Target, the Rap1a immunity protein domain-containing protein from Mesorhizobium: MKSFLISLLISTSFATGVHADTDMGRIKFTVAMLADVPILGDTCSVPAEKKAAASAMLYGIIEVHPDFAYIIDEVQAERLARPLTQKQETTYCPVLIRFLDSVLH

Starting binder, a 119-residue nanobody numbered sequentially rather than by an antibody scheme: QVQLVESGGGLVQAGGTLKLSCAASGSTSFIFAMAWYRQAPGKQRELVASIFILLPTYYADSVKGRFTISKDNAENTLYLRMNSLKPEDTAVYYCKAVQFEGSRTKSYWGQGTQVTVSS

Co-folded model of the target and the binder:
Amino acid sequence: MKSFLISLLISTSFATGVHADTDMGRIKFTVAMLADVPILGDTCSVPAEKKAAASAMLYGIIEVHPDFAYIIDEVQAERLARPLTQKQETTYCPVLIRFLDSVLH
Amino acid sequence: QVQLVESGGGLVQAGGTLKLSCAASGSTSFIFAMAWYRQAPGKQRELVASIFILLPTYYADSVKGRFTISKDNAENTLYLRMNSLKPEDTAVYYCKAVQFEGSRTKSYWGQGTQVTVSS
């Protein structure tokens, strides 16, 4: 069972108004998770090829949905303003990696 | 490069049905997303529906339940089936494709096809 802290970290999207319970919300949630990769990719030991694929996917979604670009700015600003603690990173990084595996193959 | 050619537009009465096609040709490997947009006279172009590899389809609220996006991968053709058409659906409909080129993306537009819905 995921910890409550993992749920809160994934739910960073609630600060941006993103909800994963609709098709639009799932696309927005994907944008939010991919936006974490430039900030947390090295911290979470995401391989360089997955970082590149995540970037391509992120901006591919924005090509279709340019009105979602604000999500990138908000997520990145939030992570920079309130960096994860080392304990939070240990909990969050497996979640990020598993998410990337699910959407990137 | 990718070339997109839309077809299937025309004049239809309100309540009618049309099926739009967008044939993709050229170097069509690694197309990540395809989408339909529309632009009514004097309006900004708007996203109608999109289809992705490994993400959910999207529909604008104004077309949900009436329009269906689909793709035939064997023919590299995107479709938009439009049911219960209304005069406010009158627009030029454009196809867009987003392709991965290494770690970069590249996008392409079709020329558009006119849909006119009379009341």
């Amino acid at each position: 069972m995921k910890s409550f802290l993992i749920s809160l970290l994934i739910s960073t999207s609630f600060a941006t108004g993103v909800h994963a319970d609709t098709d639009m919300g799932r696309i927005k949630f994907t944008v939010a998770m991919l936006a974490d990769v430039p900030i947390l990719g090295d911290t979470c030991s995401v391989p360089a090829e997955k970082k590149a694929a995540a970037s391509a996917m992120l901006y591919g979604i924005i090509e279709v949905h340019p009105d979602f670009a604000y999500i990138i700015d908000e997520v990145q600003a939030e992570r920079l303003a309130r960096p994860l603690t080392q304990k939070q990173e240990t909990t969050y990084c497996p979640v990020l990696i598993r998410f990337l595996d699910s959407v990137l193959h | 490069q990718v070339q997109l050619v839309e077809s299937g537009g025309g004049l239809v009465q309100a309540g009618g049905t049309l099926k739009l096609s967008c044939a993709a040709s050229g170097s069509t490997s690694f197309i990540f997303a395809m989408a339909w947009y529309r632009q009514a006279p004097g309006k900004q172009r708007e996203l109608v529906a999109s289809i992705f590899i490994l993400l959910p389809t999207y529909y604008a609220d104004s077309v949900k339940g009436r329009f269906t996006i689909s793709k035939d991968n064997a023919e590299n053709t995107l479709y938009l089936r439009m049911n219960s058409l209304k005069p406010e659906d009158t627009a030029v409909y454009y196809c867009k494709a987003v392709q991965f080129e290494g770690s970069r993306t590249k996008s392409y537009w079709g020329q558009g096809t006119q849909v006119t819905v009379s009341s």

The site is largely helical. One stretch of the target supplies Asp23, Met24, Arg26, Ile27 and Thr30, a second runs from Ala52 through Val64 to the loop residue His65, and the C-terminal end lies alongside. The starting binder places CDR1 against target Met57, Gly60 and Ile61, spreads CDR2 across both stretches, and meets target Ala56, Met57 and Glu63 with CDR3. All structures and binding effects described here come from computation, and none has been measured experimentally.

Candidate 1 combines p.Ser103Lys and p.Thr105Trp in CDR3, and predicted affinity falls sharply. In the starting design, binder Ser103 grazes target Ala52 and Ala56, while binder Thr105 rests on Ala56. The variant cannot be placed reliably on the target. Both replacements are larger and may crowd this part of the helix, but their effects cannot be separated.

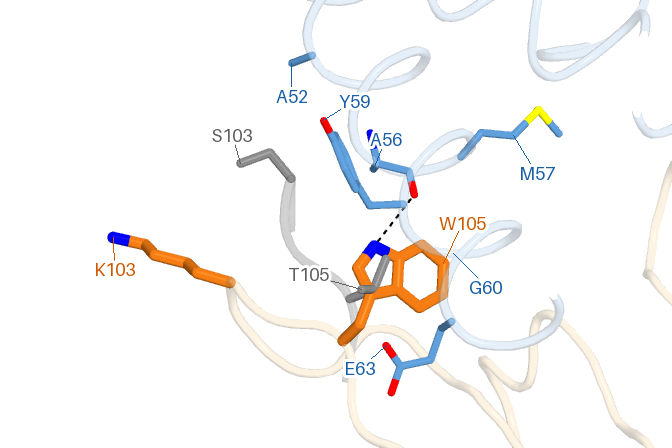
p.Ser103Lys and p.Thr105Trp near target Ala52, Ala56 and Glu63, with old side chains in gray, new ones in orange and target residues in blue. Here and below, any dashes link polar atoms that lie close in one sampled model; only those that persist from model to model count as bonds in the text.

Candidate 2 carries p.Ala33Leu in CDR1 and is predicted to impair binding severely. Binder Ala33 only just reaches target Val64. Leucine would suit such a nonpolar neighbor chemically, yet no dependable binding arrangement emerges in this background, so there are no new contacts to explain the loss.

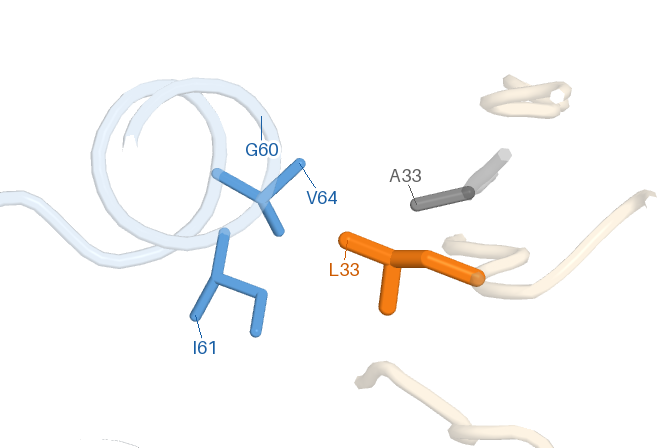
p.Ala33Leu beside target Gly60, Ile61 and Val64.

Candidate 3 pairs p.Pro56Phe in CDR2 with p.Thr105Val in CDR3, leaving predicted affinity about level. Binder residue 56 keeps target Arg26 and trades Asp23 for Ile27 and Thr30, while residue 105 moves from target Ala56 to Tyr59, Gly60 and Glu63. Binder Leu55 exchanges target Thr30 and Ile61 for Val103, binder Tyr58 gains Ile27, and binder Leu54 leaves target His105. Gains and losses may cancel, and neither mutation is retained.

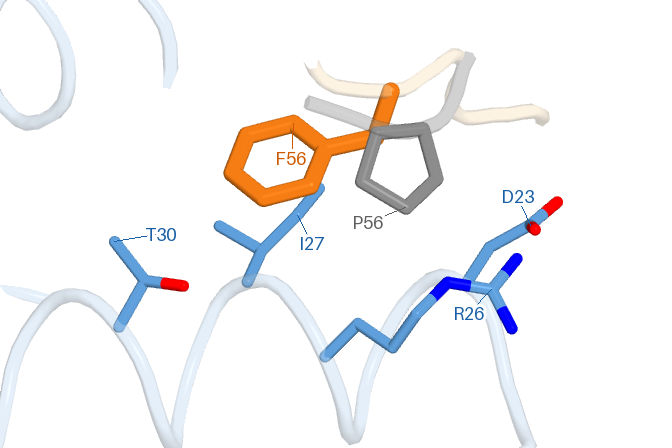
p.Pro56Phe beside target Asp23, Arg26, Ile27 and Thr30.

Candidate 4 introduces p.Ala33Phe, and predicted affinity falls far below that of the starting design. The slight contact of alanine with target Val64 gives way to a complex with no well-defined geometry. A rigid aromatic ring may be hard to accommodate so close to the target helix.

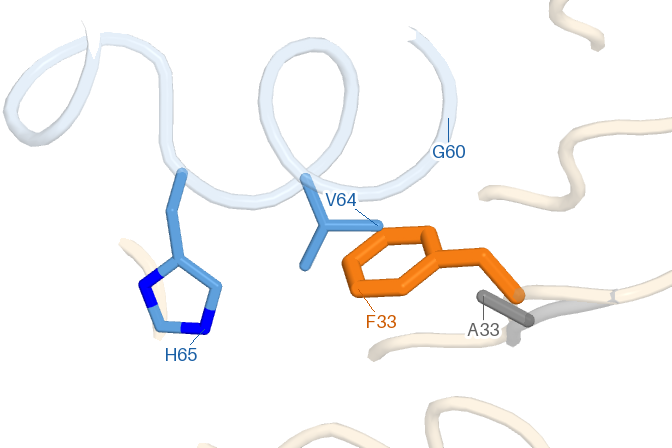
p.Ala33Phe laid onto the earlier design's pose, near target Gly60, Val64 and His65.

Candidate 5, p.Ser107Asn in CDR3, is predicted to impair binding greatly. Binder Ser107 hydrogen-bonds to target Glu63, which also forms a salt bridge with binder Lys96. Asparagine can donate hydrogen bonds too, but the variant has no trustworthy placement. Its longer side chain may fit poorly where the small hydroxyl sits.

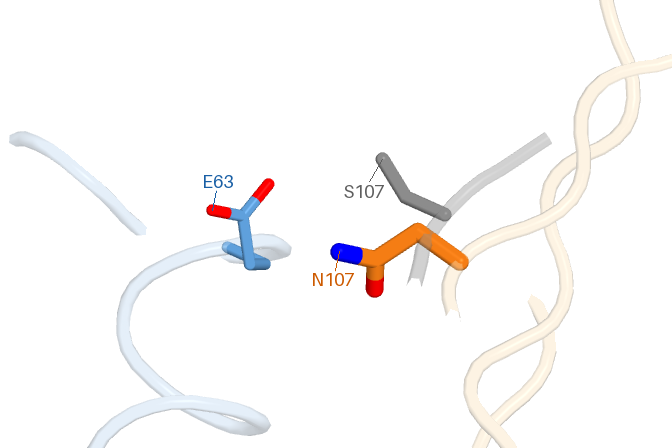
p.Ser107Asn beside target Glu63.

With p.Phe32Ile in CDR1, candidate 6 shows a steep fall in predicted affinity. Binder Phe32 lies against target Met57, Gly60 and Ile61, whereas the isoleucine variant finds no convincing position on the target. Glycine leaves a flat patch on a helix, which a ring plausibly covers better than a branched chain does.

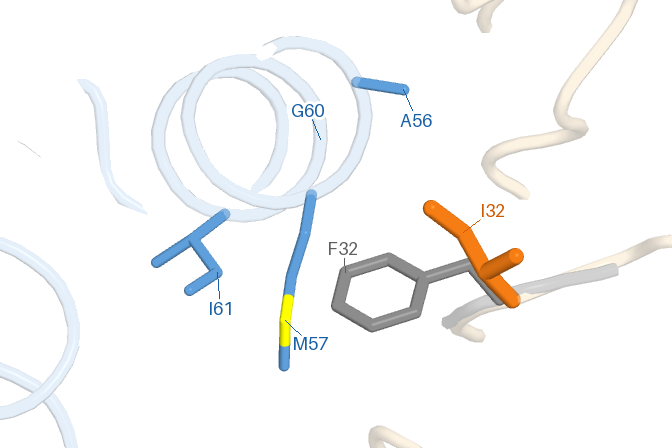
p.Phe32Ile laid onto the earlier design's pose, near target Ala56, Met57, Gly60 and Ile61.

Candidate 7 carries p.Ser50Val in CDR2, and predicted affinity falls markedly. Binder Ser50 lightly brushes target Val64 and His65, and with valine the arrangement of the complex becomes uncertain. The added bulk or the missing hydroxyl could be responsible, since even a marginal contact can occupy a tight space.

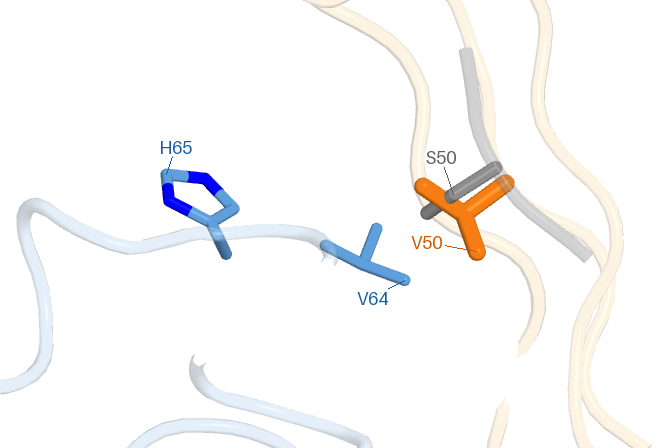
p.Ser50Val beside target Val64 and His65.

Candidate 8 combines p.Ala33Leu with p.Pro56Leu and is predicted to improve binding. Binder Leu33 settles against target Val64, and binder Leu56 adds Ile27 to the Asp23 and Arg26 contacts that proline made. Binder Thr57 now hydrogen-bonds to target Asp23 through both backbone and side chain. Binder Phe52 shifts from target Val64 toward Ile27, Phe32 loses Ile61, and framework Tyr37 gives up its hydrogen bond to the Val64 backbone.

Because p.Ala33Leu alone was strongly unfavorable, its effect evidently depends on context. Replacing proline may let CDR2 resettle in a way that accommodates Leu33, although p.Pro56Leu is not tested alone. Both mutations are carried forward in the best design so far.

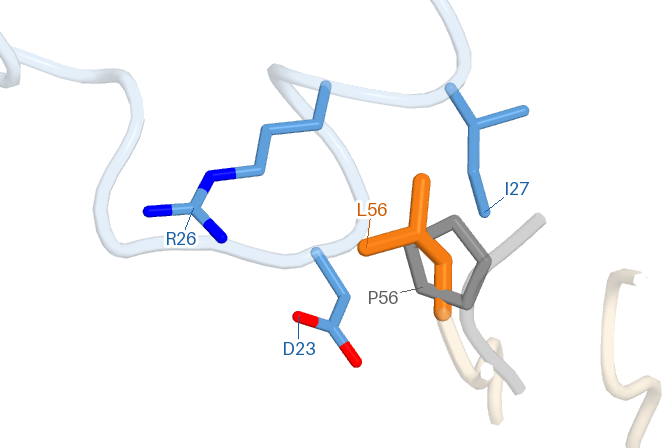
p.Pro56Leu beside target Asp23, Arg26 and Ile27.

Candidate 9 applies p.Leu56Asn to this design, and predicted affinity falls. Asparagine keeps target Arg26 but loses Asp23 and Ile27. Binder Phe52 also leaves Ile27, moving to target Thr30 and Met57, and the backbone hydrogen bond from binder Thr57 to Asp23 disappears. A polar amide is probably a poorer partner for Ile27, so leucine stays.

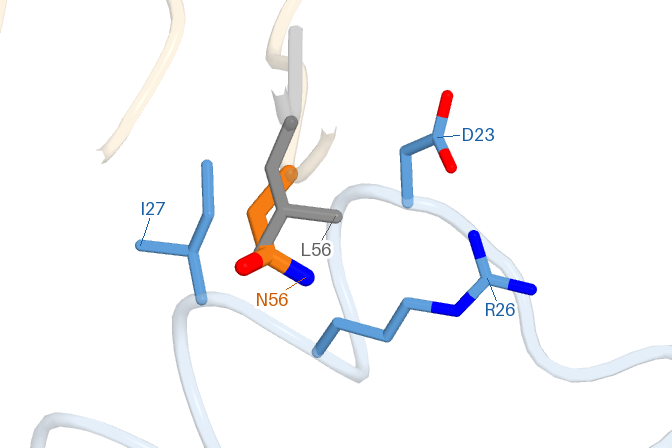
p.Leu56Asn beside target Asp23, Arg26 and Ile27.

Candidate 10, p.Leu56Ile, makes little difference to predicted affinity and is not adopted. Isoleucine loses target Asp23 but holds Arg26 and Ile27, while binder Phe52 adds Thr30 and Met57. The Thr57 backbone hydrogen bond is lost here as well. Comparison with asparagine therefore suggests that nonpolar coverage of Ile27 matters more than that bond.

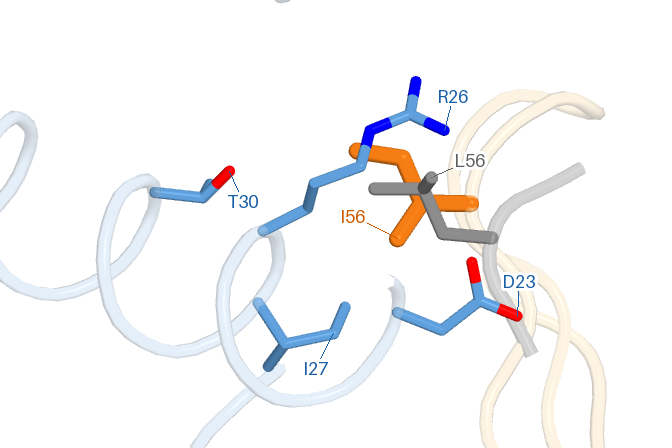
p.Leu56Ile beside target Asp23, Arg26, Ile27 and Thr30.

In candidate 11, p.Phe52Met in CDR2, predicted affinity rises. Binder Phe52 touched target Ile27, Ile61 and His65, and methionine keeps the isoleucines while releasing the histidine. The contacts alone do not explain the gain, though a flexible chain may fit between these branched residues more easily than a ring. Met52 joins the best design so far.

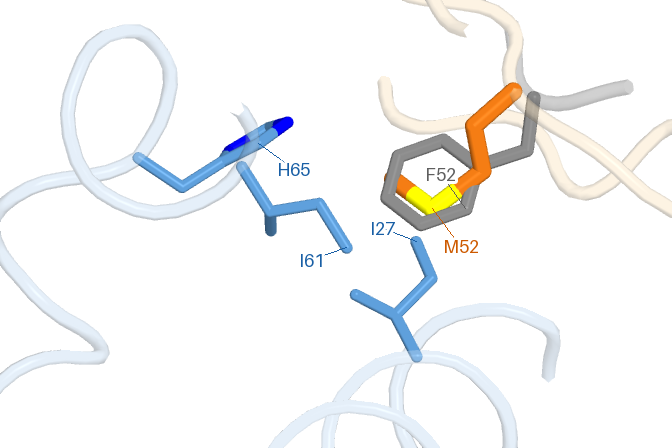
p.Phe52Met beside target Ile27, Ile61 and His65.

Candidate 12 adds p.Thr105Ser in CDR3, which is predicted to improve binding and is retained. Like threonine, serine sits against target Ala56, but it also hydrogen-bonds to that residue's backbone. Removing the methyl group probably frees the hydroxyl to approach the helix at a better angle.

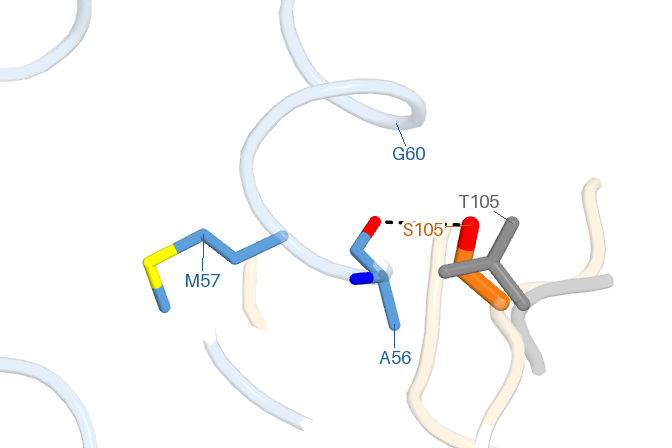
p.Thr105Ser beside target Ala56, Met57 and Gly60.

Candidate 13 introduces p.Leu33Tyr, and predicted affinity falls sharply against the best design so far. Binder Leu33 by now contacts both target Ile61 and Val64, whereas the tyrosine variant yields no credible complex. Together with the phenylalanine result, this suggests that the space is unsuited to an aromatic ring.

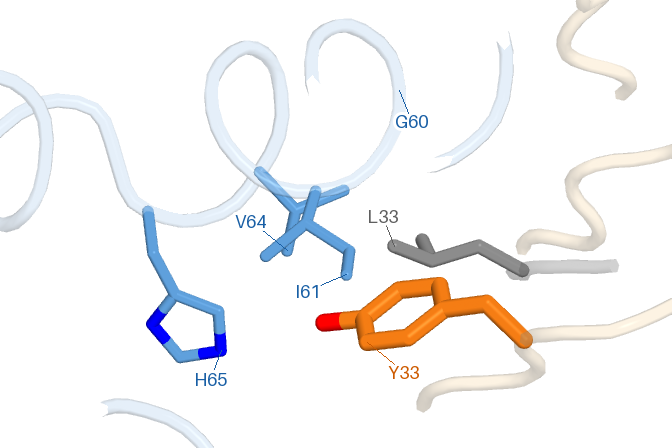
p.Leu33Tyr beside target Gly60, Ile61, Val64 and His65.

For candidate 14, p.Lys106Val in CDR3, predicted affinity is essentially unchanged. Neither side chain makes a persistent contact with the target, which likely explains why removing the charge has so little effect. Lys106 remains.

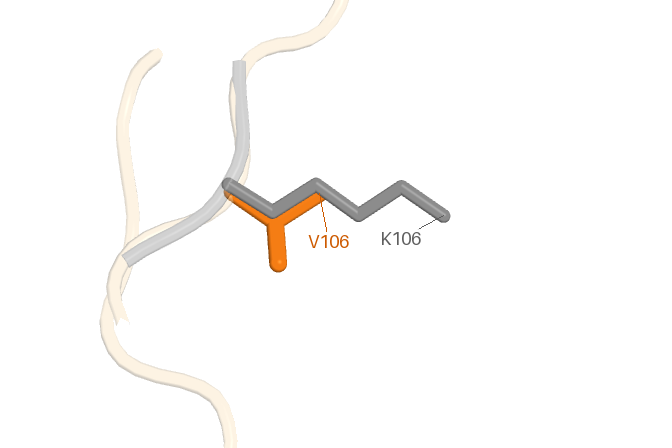
p.Lys106Val, with no target residue close enough to be drawn.

Candidate 15 makes the neighboring CDR3 mutation p.Arg104Lys, with no appreciable change in predicted binding. Both residues are long and positively charged, and both only skim target Ala56. The guanidinium group appears to have no special role here, and the mutation is not carried forward.

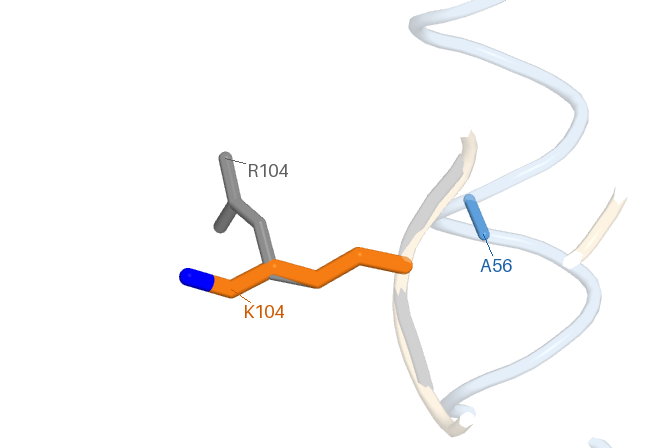
p.Arg104Lys beside target Ala56.

Candidate 16 combines p.Lys96Arg and p.Phe100Glu in CDR3, and predicted affinity holds roughly steady. Arginine preserves the salt bridge to target Glu63 and the contact with Val64, while lying more closely along Glu63. Glutamate keeps target Ala53 and Ala56, loses Met57, and contacts and hydrogen-bonds to target His105. Binder Phe30, Leu54 and Ser103 gain contacts with target His105, Val103 and Ala52, respectively. However, binder Ser105 disengages from Ala56, and binder Ser107 loses its hydrogen bond to Glu63. The new interactions may merely offset the lost ones, and neither mutation is kept.

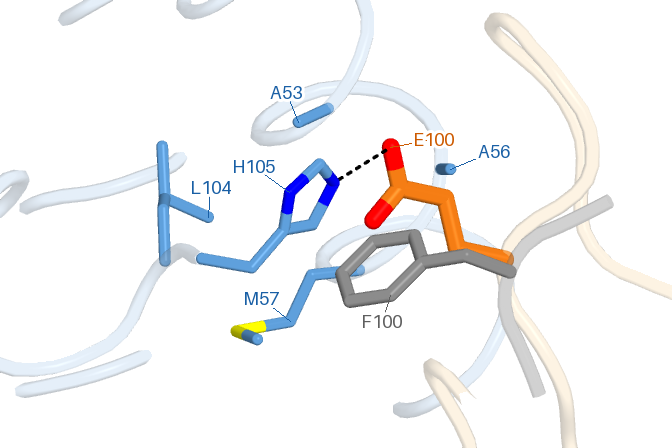
p.Phe100Glu near target Ala53, Ala56, Met57, Leu104 and His105.

Candidate 17, p.Phe32Met, is predicted to impair binding severely. Binder Phe32 covered target Met57 and Gly60, but methionine reaches only Met57, and binder Phe100 loses its own contact with that residue. As with isoleucine, nonpolar character seems insufficient. The ring probably both covers the glycine patch and supports the neighboring CDR3 packing.

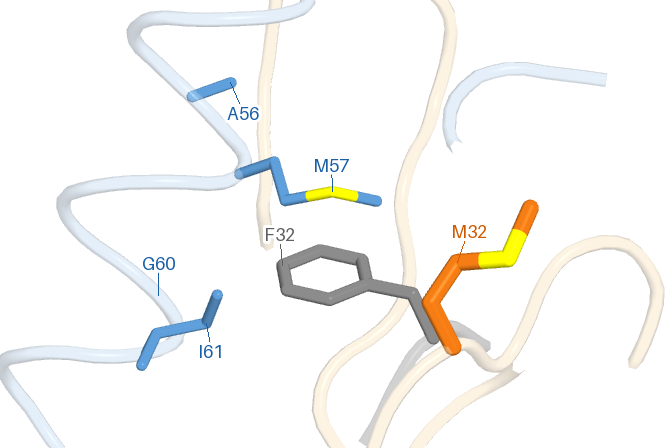
p.Phe32Met beside target Ala56, Met57, Gly60 and Ile61.

The best design overall is candidate 12, which carries p.Ala33Leu, p.Phe52Met, p.Pro56Leu and p.Thr105Ser. Its predicted affinity is far above that of the starting design, and its interface is modelled with confidence.

Final sequence: QVQLVESGGGLVQAGGTLKLSCAASGSTSFIFLMAWYRQAPGKQRELVASIMILLLTYYADSVKGRFTISKDNAENTLYLRMNSLKPEDTAVYYCKAVQFEGSRSKSYWGQGTQVTVSS

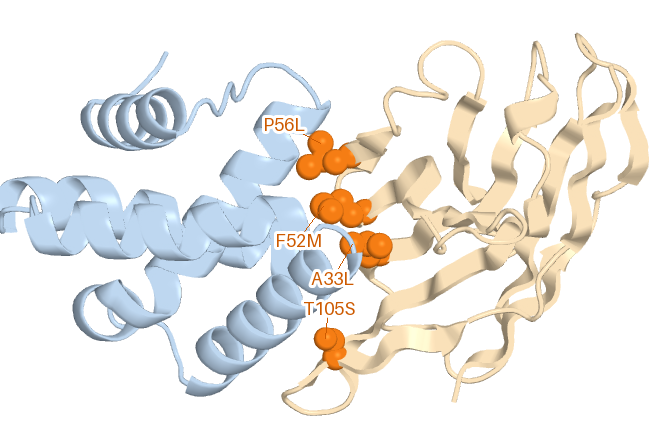
The whole final complex, with the target in pale blue, the binder in pale orange and the side chains that differ from the start as orange spheres.

Against this target, the predictions favor closely fitted nonpolar side chains at the center of the interface. Binder position 32 is best served by phenylalanine over target Met57 and Gly60. Position 52 favors flexible methionine between target Ile27 and Ile61, and position 56 favors leucine or isoleucine against Arg26 and Ile27. Leucine at 33 suits target Ile61 and Val64, provided the change at 56 accompanies it. Binder Leu47, Ile53, Tyr58 and Phe100 extend the modelled packing, although their individual contributions are not isolated.

Around this core, the predictions favor small hydroxyl groups: binder Ser105 bonding to the target Ala56 backbone, Ser107 to Glu63, and Ser50 to His65. Binder Thr57 hydrogen-bonds to target Asp23, and a positive charge at binder position 96 pairs with Glu63. Positions 104 and 106 tolerate the substitutions tried, with no predicted gain. The predictions argue against isoleucine or methionine at 32, aromatic rings at 33, a polar amide at 56, enlarging Ser50 or Ser107, and adding bulk at 103 and 105 together.